Designing a minibinder against a RidA family protein

The starting design is a 76-residue minibinder that lays its first strand alongside a strand of its target, a RidA family protein from Pseudomonadota, with its second helix resting nearby. All structures and binding effects described here are computed, not measured.

Target sequence: MRVGNTVYLAAQTPVVPETNEVAEGGFEGQLHQTFRNLRAMAQACDCTLANVVQVTVYITDISKFGTMNSIMAEYFPQPYPARTTVGAASLARGTMVAIDAILALPD

Starting binder sequence: SNYDDMWVITDFDMPDKDGNVYHVTLTREKGNIYVKKKNVKTGEVEKAKYKLTKEIVEELKKEYGIYFEKLYSAYQ

Predicted structure:
């Protein structure tokens, strides 16, 4: 959804688009797939993850916060987006992570 | 009681008026707010803990704006 120069991406989950199955590999595999899905959504808007200015990350296991930081750095260039991370008791389909994002379009 | 309850963490980069850039981490856990400020250039870290009071809420809103408001209102 676009409002002026701002695009709101729907929350992305760790679902593999080709199979409609939750990605394997635990939290790490799920997070990688979620970032790949987010990147594909940005590309559909003629953007990249460099255009992301804010993310909201939902995780079910706070002990994974450090791992999340490491993996996120593989997908986002600096400067990193502002980030709010929320602990969730559960997520749909038993997943461990979900991410929504806000993009700023270049002038 | 235990950490299996709700928690929210907001982190972002913030310049000050003197050109320093800080990586700020705001953590809300129960009735407490934790602030960590790391100067990106020097690596120096400042930490503070606040109880949520009316006065502290107003000061943190003034200091951190929408980033604090996301933390403060995001419980659930």
């Amino acid at each position: 959804m676009r409002v002026g120069n701002t695009v709101y991406l729907a929350a992305q989950t760790p679902v593999v688009p080709e199979t409609n199955e939750v990605a394997e590999g635990g939290f790490e595999g799920q997070l990688h797939q979620t970032f790949r899905n987010l990147r594909a959504m940005a590309q559909a808007c003629d953007c990249t993850l460099a255009n992301v200015v804010q993310v909201t990350v939902y995780i079910t296991d706070i002990s994974k916060f450090g791992t999340m930081n490491s993996i996120m750095a593989e997908y986002f260039p600096q400067p990193y987006p502002a980030r709010t991370t929320v602990g969730a008791a559960s997520l749909a389909r038993g997943t461990m992570v979900a991410i929504d994002a806000i993009l700023a379009l270049p002038d | 009681s235990n950490y299996d309850d709700m928690w929210v963490i907001t982190d972002f980069d913030m310049p000050d008026k003197d050109g320093n850039v800080y990586h700020v981490t705001l953590t809300r856990e129960k009735g407490n707010i934790y602030v960590k400020k790391k100067n990106v250039k020097t690596g120096e870290v400042e930490k503070a803990k606040y109880k949520l009071t009316k006065e502290i809420v107003e000061e943190l809103k003034k200091e951190y704006g929408i980033y604090f408001e996301k933390l403060y209102s995001a419980y659930q």

Binder Trp7, Ile9 and Asp11 form backbone hydrogen bonds with target Gly87, Thr85 and Arg83, respectively, while Trp7 and Ile9 also reach a target helix carrying Ile62 and Phe65. Every mutation below is in the binder, and each variant is built on the running best, initially the starting design.

Problem: Binder Phe12 and Tyr67 rest against target Ala82, and binder Lys70 against target Thr84. How is the F12I, Y67L, K70A variant predicted to fare against the running best?

Solution: It fares far worse, and no reliable binding pose emerges. All three side chains shrink, which probably strips packing from the target strand, though no single mutation can be blamed.

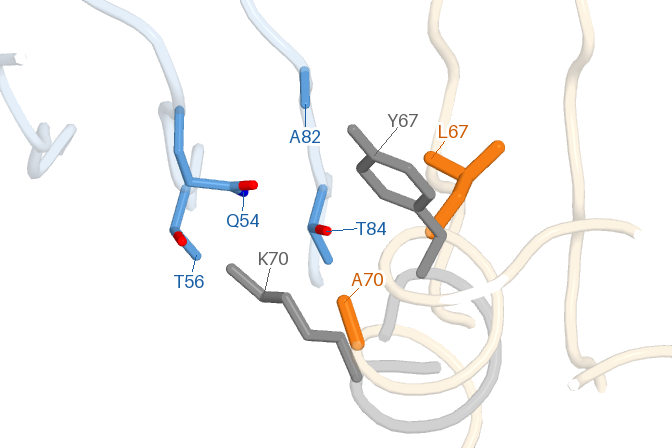
K70A and Y67L with target Gln54, Thr56, Ala82 and Thr84; old side chains are gray, new ones orange and target residues blue. In every panel, a dashed line is a polar contact in that particular model; the text counts only contacts that most of the models share.

Problem: Binder Tyr3 lies in a loop, without lasting target contact. If Y3I goes in, is the modelled complex more or less stable?

Solution: About equally stable, so the mutation is not kept. Isoleucine also stays off the target, which may explain the tie. Binder Val8 gains a contact with target Val86, without evident benefit.

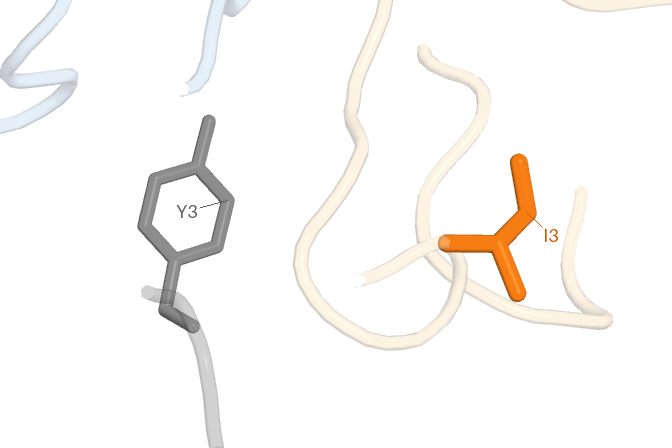
Y3I, with the old binder laid onto the new pose and no target residue near enough to draw.

Problem: Binder Ile9 touches target Phe65, binder Thr10 hydrogen-bonds to target Thr84, and binder Asp11 forms a salt bridge with target Arg83. Which prediction fits the I9L, T10F, D11E variant: better, worse or tie?

Solution: Worse, with the binder's placement uncertain. Phenylalanine lacks threonine's hydroxyl, and glutamate holds its charge farther out. Losing two beta-branched residues, which favor strands, may also hurt.

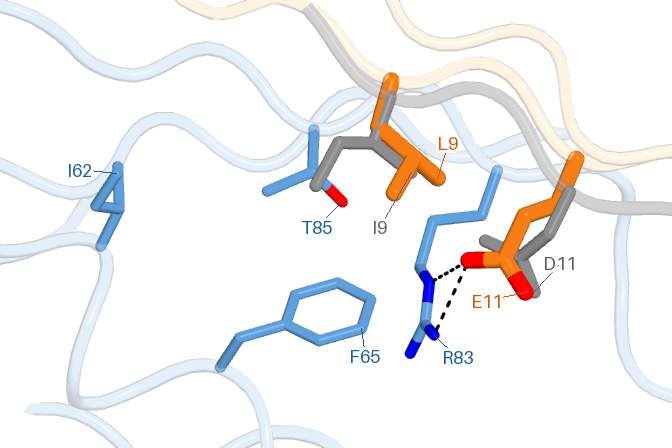
I9L and D11E with target Ile62, Phe65, Arg83 and Thr85.

Problem: Binder Lys30 belongs to a loop and has no persistent partner on the target. How does K30G change predicted binding?

Solution: It leaves binding about as it is and is not carried forward. Glycine finds no partner either, suggesting that this side chain matters little to the interface.

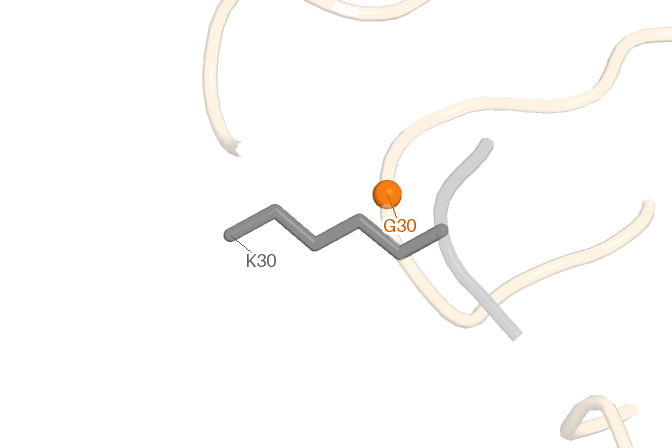
K30G, with no target residue close enough to show.

Problem: Binder Phe12, on the first strand, leans on target Ala82. What does F12L do to the modelled interaction?

Solution: It loosens the interaction, and the pose becomes doubtful. Leucine is still hydrophobic, so the ring's size or flat face probably matters for covering the small alanine.

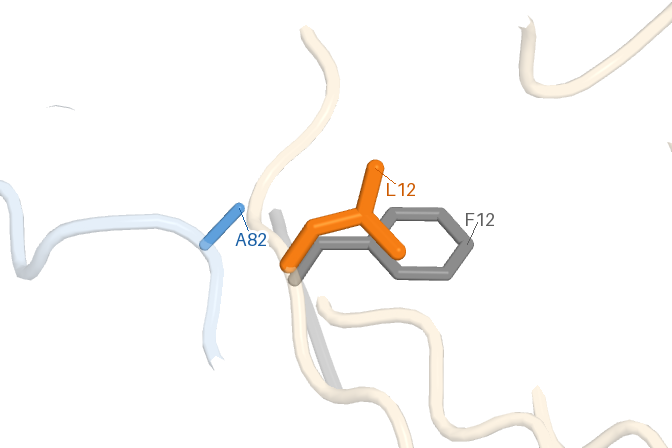
F12L with target Ala82.

Problem: Binder Trp7 touches target Ile59, Ile62, Thr85, Val86 and Gly87. Binder Ile9 meets target Phe65, while the binder's loop residue Lys17 has no regular contact. How is the W7Q, I9Q, K17N variant expected to fare?

Solution: It fares worse and cannot be placed with confidence. Polar glutamines probably cover this largely hydrophobic patch poorly, although the mutations are not tested separately.

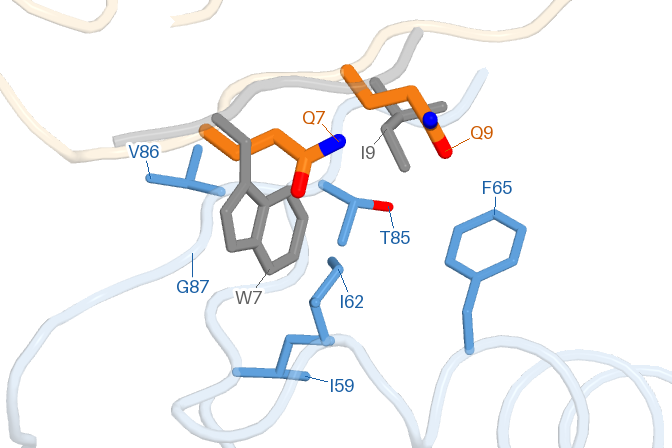
W7Q and I9Q with target Ile59, Ile62, Phe65, Thr85, Val86 and Gly87.

Problem: Binder Thr10 and Lys70 both contact target Thr84, and binder Asp11 pairs with target Arg83. With T10F, D11N and K70A, is the computed complex more or less stable?

Solution: Far less stable, with no dependable pose. Asparagine drops the negative charge and phenylalanine the hydroxyl, so the loss of neighboring polar interactions is a plausible cause.

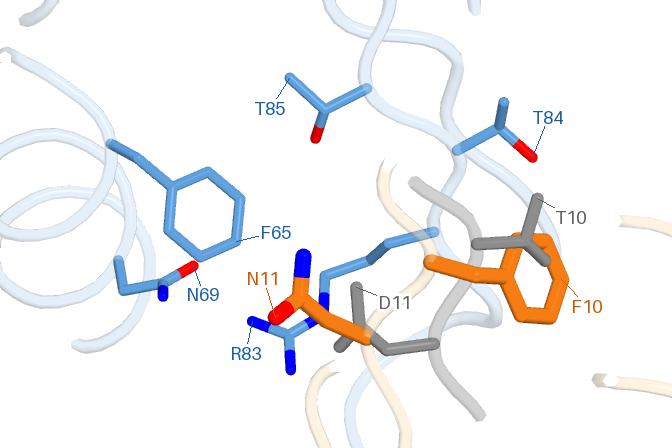
D11N and T10F with target Phe65, Asn69, Arg83, Thr84 and Thr85.

Problem: Binder Ile9 sits against target Phe65 and shares a backbone hydrogen bond with target Thr85. Is the prediction for I9T better, worse or a tie?

Solution: A tie, so isoleucine stays. Threonine keeps both interactions and also packs against target Thr85. Binder Trp7 trades target Ile59 and Gly87 for Phe65, and binder Val8 meets target Val86. A beta-branched shape may be enough to offset the added polarity.

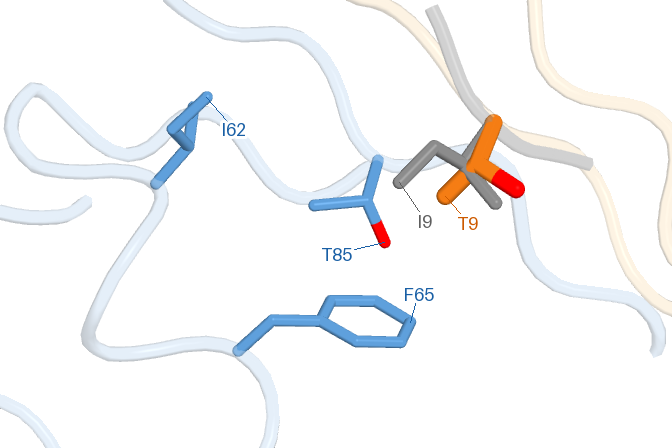
I9T with target Ile62, Phe65 and Thr85.

Problem: Binder Trp7 covers the patch around target Ile62, binder Thr10 bonds to target Thr84, and binder Tyr67 touches target Ala82. How do W7R, T10S and Y67W together change predicted binding?

Solution: They erode it, leaving the pose unresolved. Arginine brings a charge to a hydrophobic surface, a likely cost, though the other two mutations may contribute.

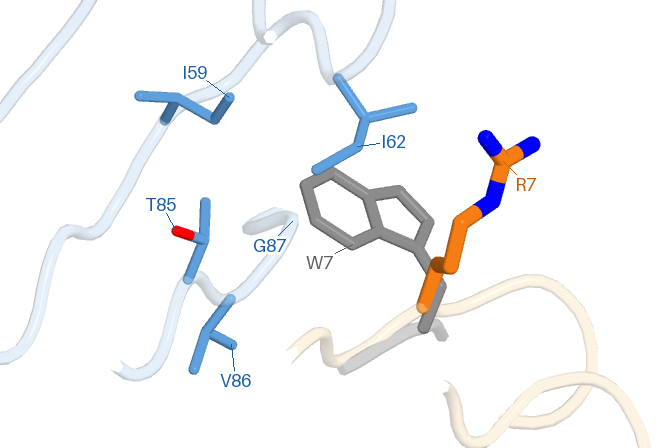
W7R with target Ile59, Ile62, Thr85, Val86 and Gly87.

Problem: I9V trims one carbon from binder Ile9, whose side chain contacts target Phe65. What does it do to the modelled interaction?

Solution: It tightens the interaction, and this variant becomes the running best. Valine retains the Phe65 contact and the backbone bond to target Thr85. Binder Trp7 gains packing against target Phe65 and loses it against Gly87, while binder Tyr67 eases away from target Ala82. The smaller, still nonpolar side chain may let the tryptophan settle against the target helix.

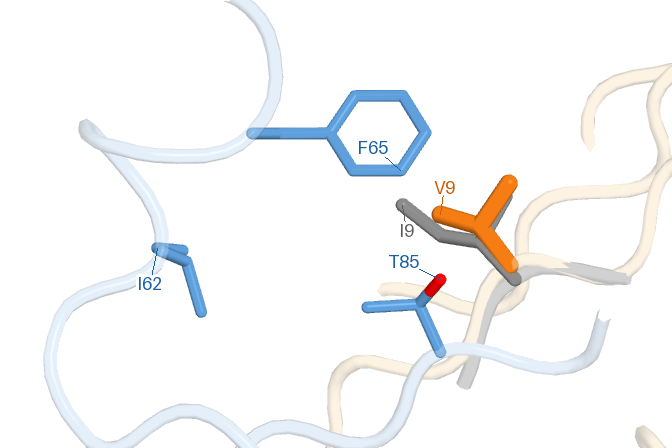
I9V with target Ile62, Phe65 and Thr85.

Problem: Binder Val9 now meets target Phe65. Binder Lys70 touches target Thr84 and hydrogen-bonds to Thr56, while binder Tyr75 touches target Val86 and bonds to the Gly87 backbone. How is the V9A, K70R, Y75F variant predicted to fare?

Solution: It fares worse. Alanine keeps its backbone bond but loses target Phe65, arginine moves to target Gln54, and phenylalanine keeps target Val86 without the hydrogen bond. Binder Trp7 also loses target Ile59. Several small losses probably add up.

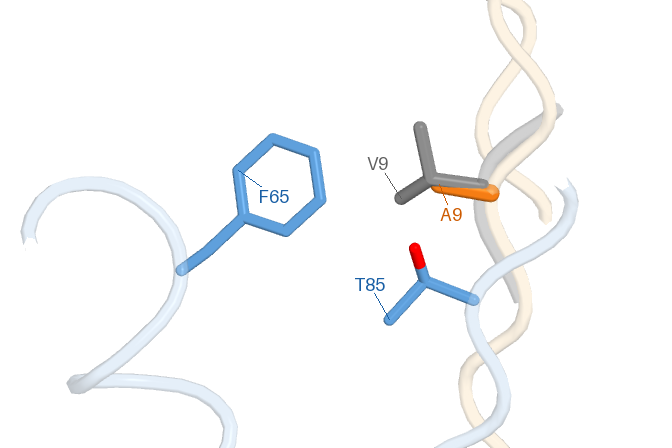
V9A with target Phe65 and Thr85.

Problem: On the binder's second helix, Leu71 has no sustained target contact, Ala74 grazes target Val86, and Tyr75 engages target Val86 and Gly87. If L71G, A74H and Y75W go in, is the modelled complex more or less stable?

Solution: More stable, and all three join I9V in the running best. Binder His74 lies against target Tyr58, Thr84 and Val86, binder Gly71 just brushes target Thr84, and binder Trp75 makes no lasting contact. Binder Lys70 leaves target Thr56 and Thr84 and picks up Ile102. The histidine ring plausibly fills space that alanine leaves empty, but its contribution is not isolated.

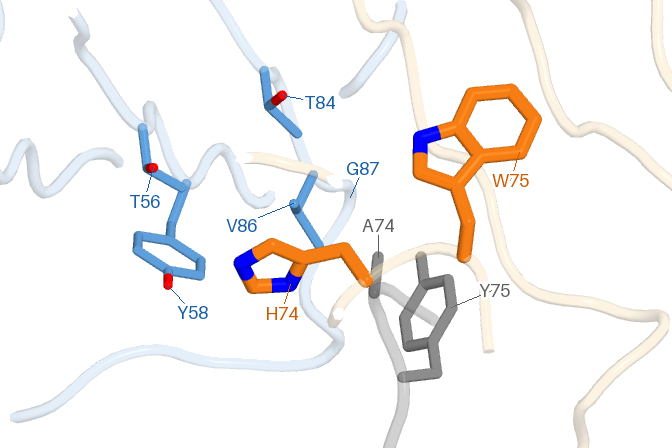
A74H and Y75W with target Thr56, Tyr58, Thr84, Val86 and Gly87.

Problem: Binder Phe12 still covers target Ala82. Which tag suits the predicted binding of the F12N variant: better, worse or tie?

Solution: Worse, by a wide margin, and without a trustworthy pose. A small polar amide is probably a poor cover for alanine's methyl group. Together with F12L, this points to a need for a large, perhaps aromatic, side chain.

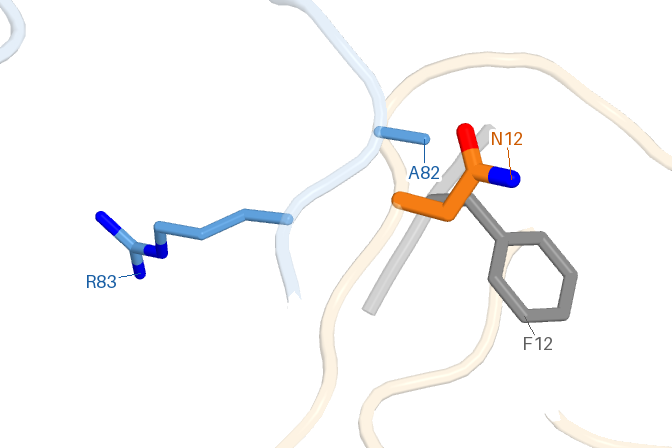
F12N with target Ala82 and Arg83.

Problem: Binder Val9 contacts target Phe65 and pairs with the backbone of target Thr85. How does V9Y change computed binding?

Solution: It erodes binding severely. Tyrosine preserves both interactions, but binder Trp7 loses target Ile59 and binder His74 loses target Thr84. The bulky ring may wedge the surfaces apart where a compact residue fits.

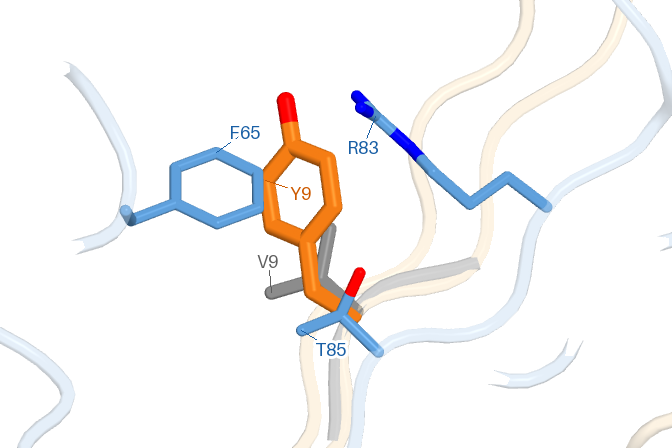
V9Y with target Phe65, Arg83 and Thr85.

Problem: In the running best, binder Lys70 lies against target Gln54 and Ile102. What does K70G do to the predicted interaction?

Solution: It tightens the interaction, and K70G joins the running best. Glycine only skims target Gln54, so the contacts do not explain the gain. A long, charged side chain may be costly to accommodate here. The earlier K70A variants also alter the first strand, so they do not test that idea.

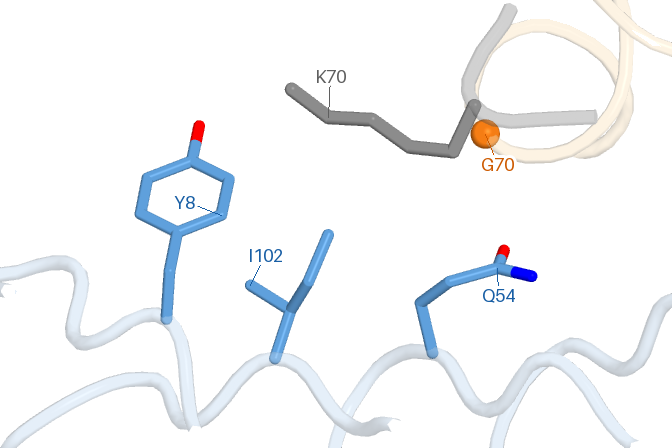
K70G with target Tyr8, Gln54 and Ile102.

Problem: Binder Asp11 holds target Arg83 through both a salt bridge and a backbone hydrogen bond. How is the D11A variant expected to fare?

Solution: It fares far worse. The backbone bond survives while the salt bridge disappears, which suggests that the charge pair supplies much of this position's value.

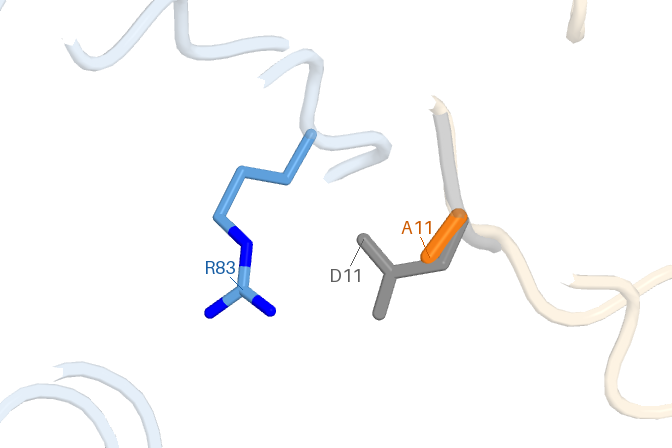
D11A with target Arg83.

Problem: Binder Val9 touches target Phe65, binder Asp11 pairs with target Arg83, and binder Tyr67 only just reaches target Ala82. With V9I, D11Q and Y67A, is the modelled complex more or less stable?

Solution: Far less stable, and no clear pose is found. Neutral glutamine cannot form the salt bridge, a likely cause given D11A, though reversing I9V and removing the tyrosine ring may add to the loss.

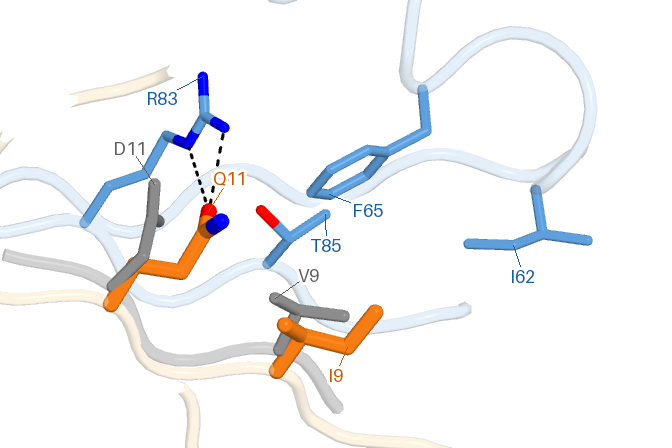
V9I and D11Q with target Ile62, Phe65, Arg83 and Thr85.

The best design overall carries I9V, K70G, L71G, A74H and Y75W. It is predicted to bind far better than the starting design, with a confidently modelled interface.

Final binder sequence: SNYDDMWVVTDFDMPDKDGNVYHVTLTREKGNIYVKKKNVKTGEVEKAKYKLTKEIVEELKKEYGIYFEGGYSHWQ

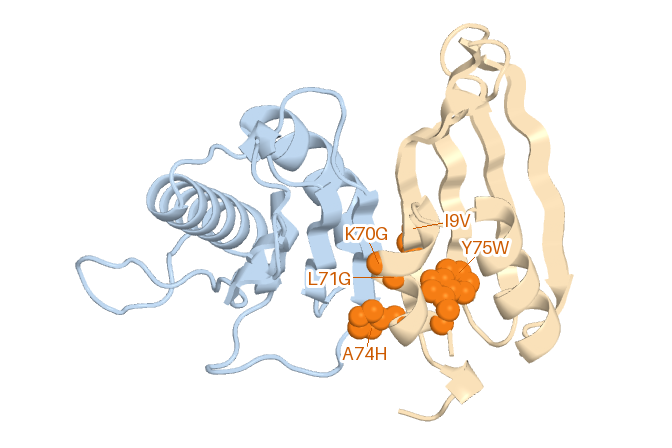
The final complex, with the target pale blue, the binder pale orange and side chains that differ from the start as orange spheres.

The predictions favor a binder strand that pairs with the backbone of target Arg83, Thr85 and Gly87. Along that strand, position 7 suits a broad hydrophobic ring, with tryptophan covering target Ile59, Ile62, Phe65, Thr85 and Val86, and position 10 suits a threonine that hydrogen-bonds to target Thr84. Both preferences are inferred from contacts and combined mutations. Single mutations give firmer support for a compact, beta-branched valine at position 9 against target Phe65, a negatively charged aspartate at 11 facing target Arg83, and a phenylalanine at 12 over target Ala82.

On the binder's second helix, the predictions favor glycine over lysine at position 70, and histidine at 74 against target Tyr58, Thr84 and Val86, at least alongside binder Gly71 and Trp75. The loop mutations at positions 3 and 30 make little difference. The changes to avoid, by these predictions, are a bulky ring at 9, a neutral residue at 11, a smaller or polar residue at 12 and, less certainly, a polar or charged residue at 7.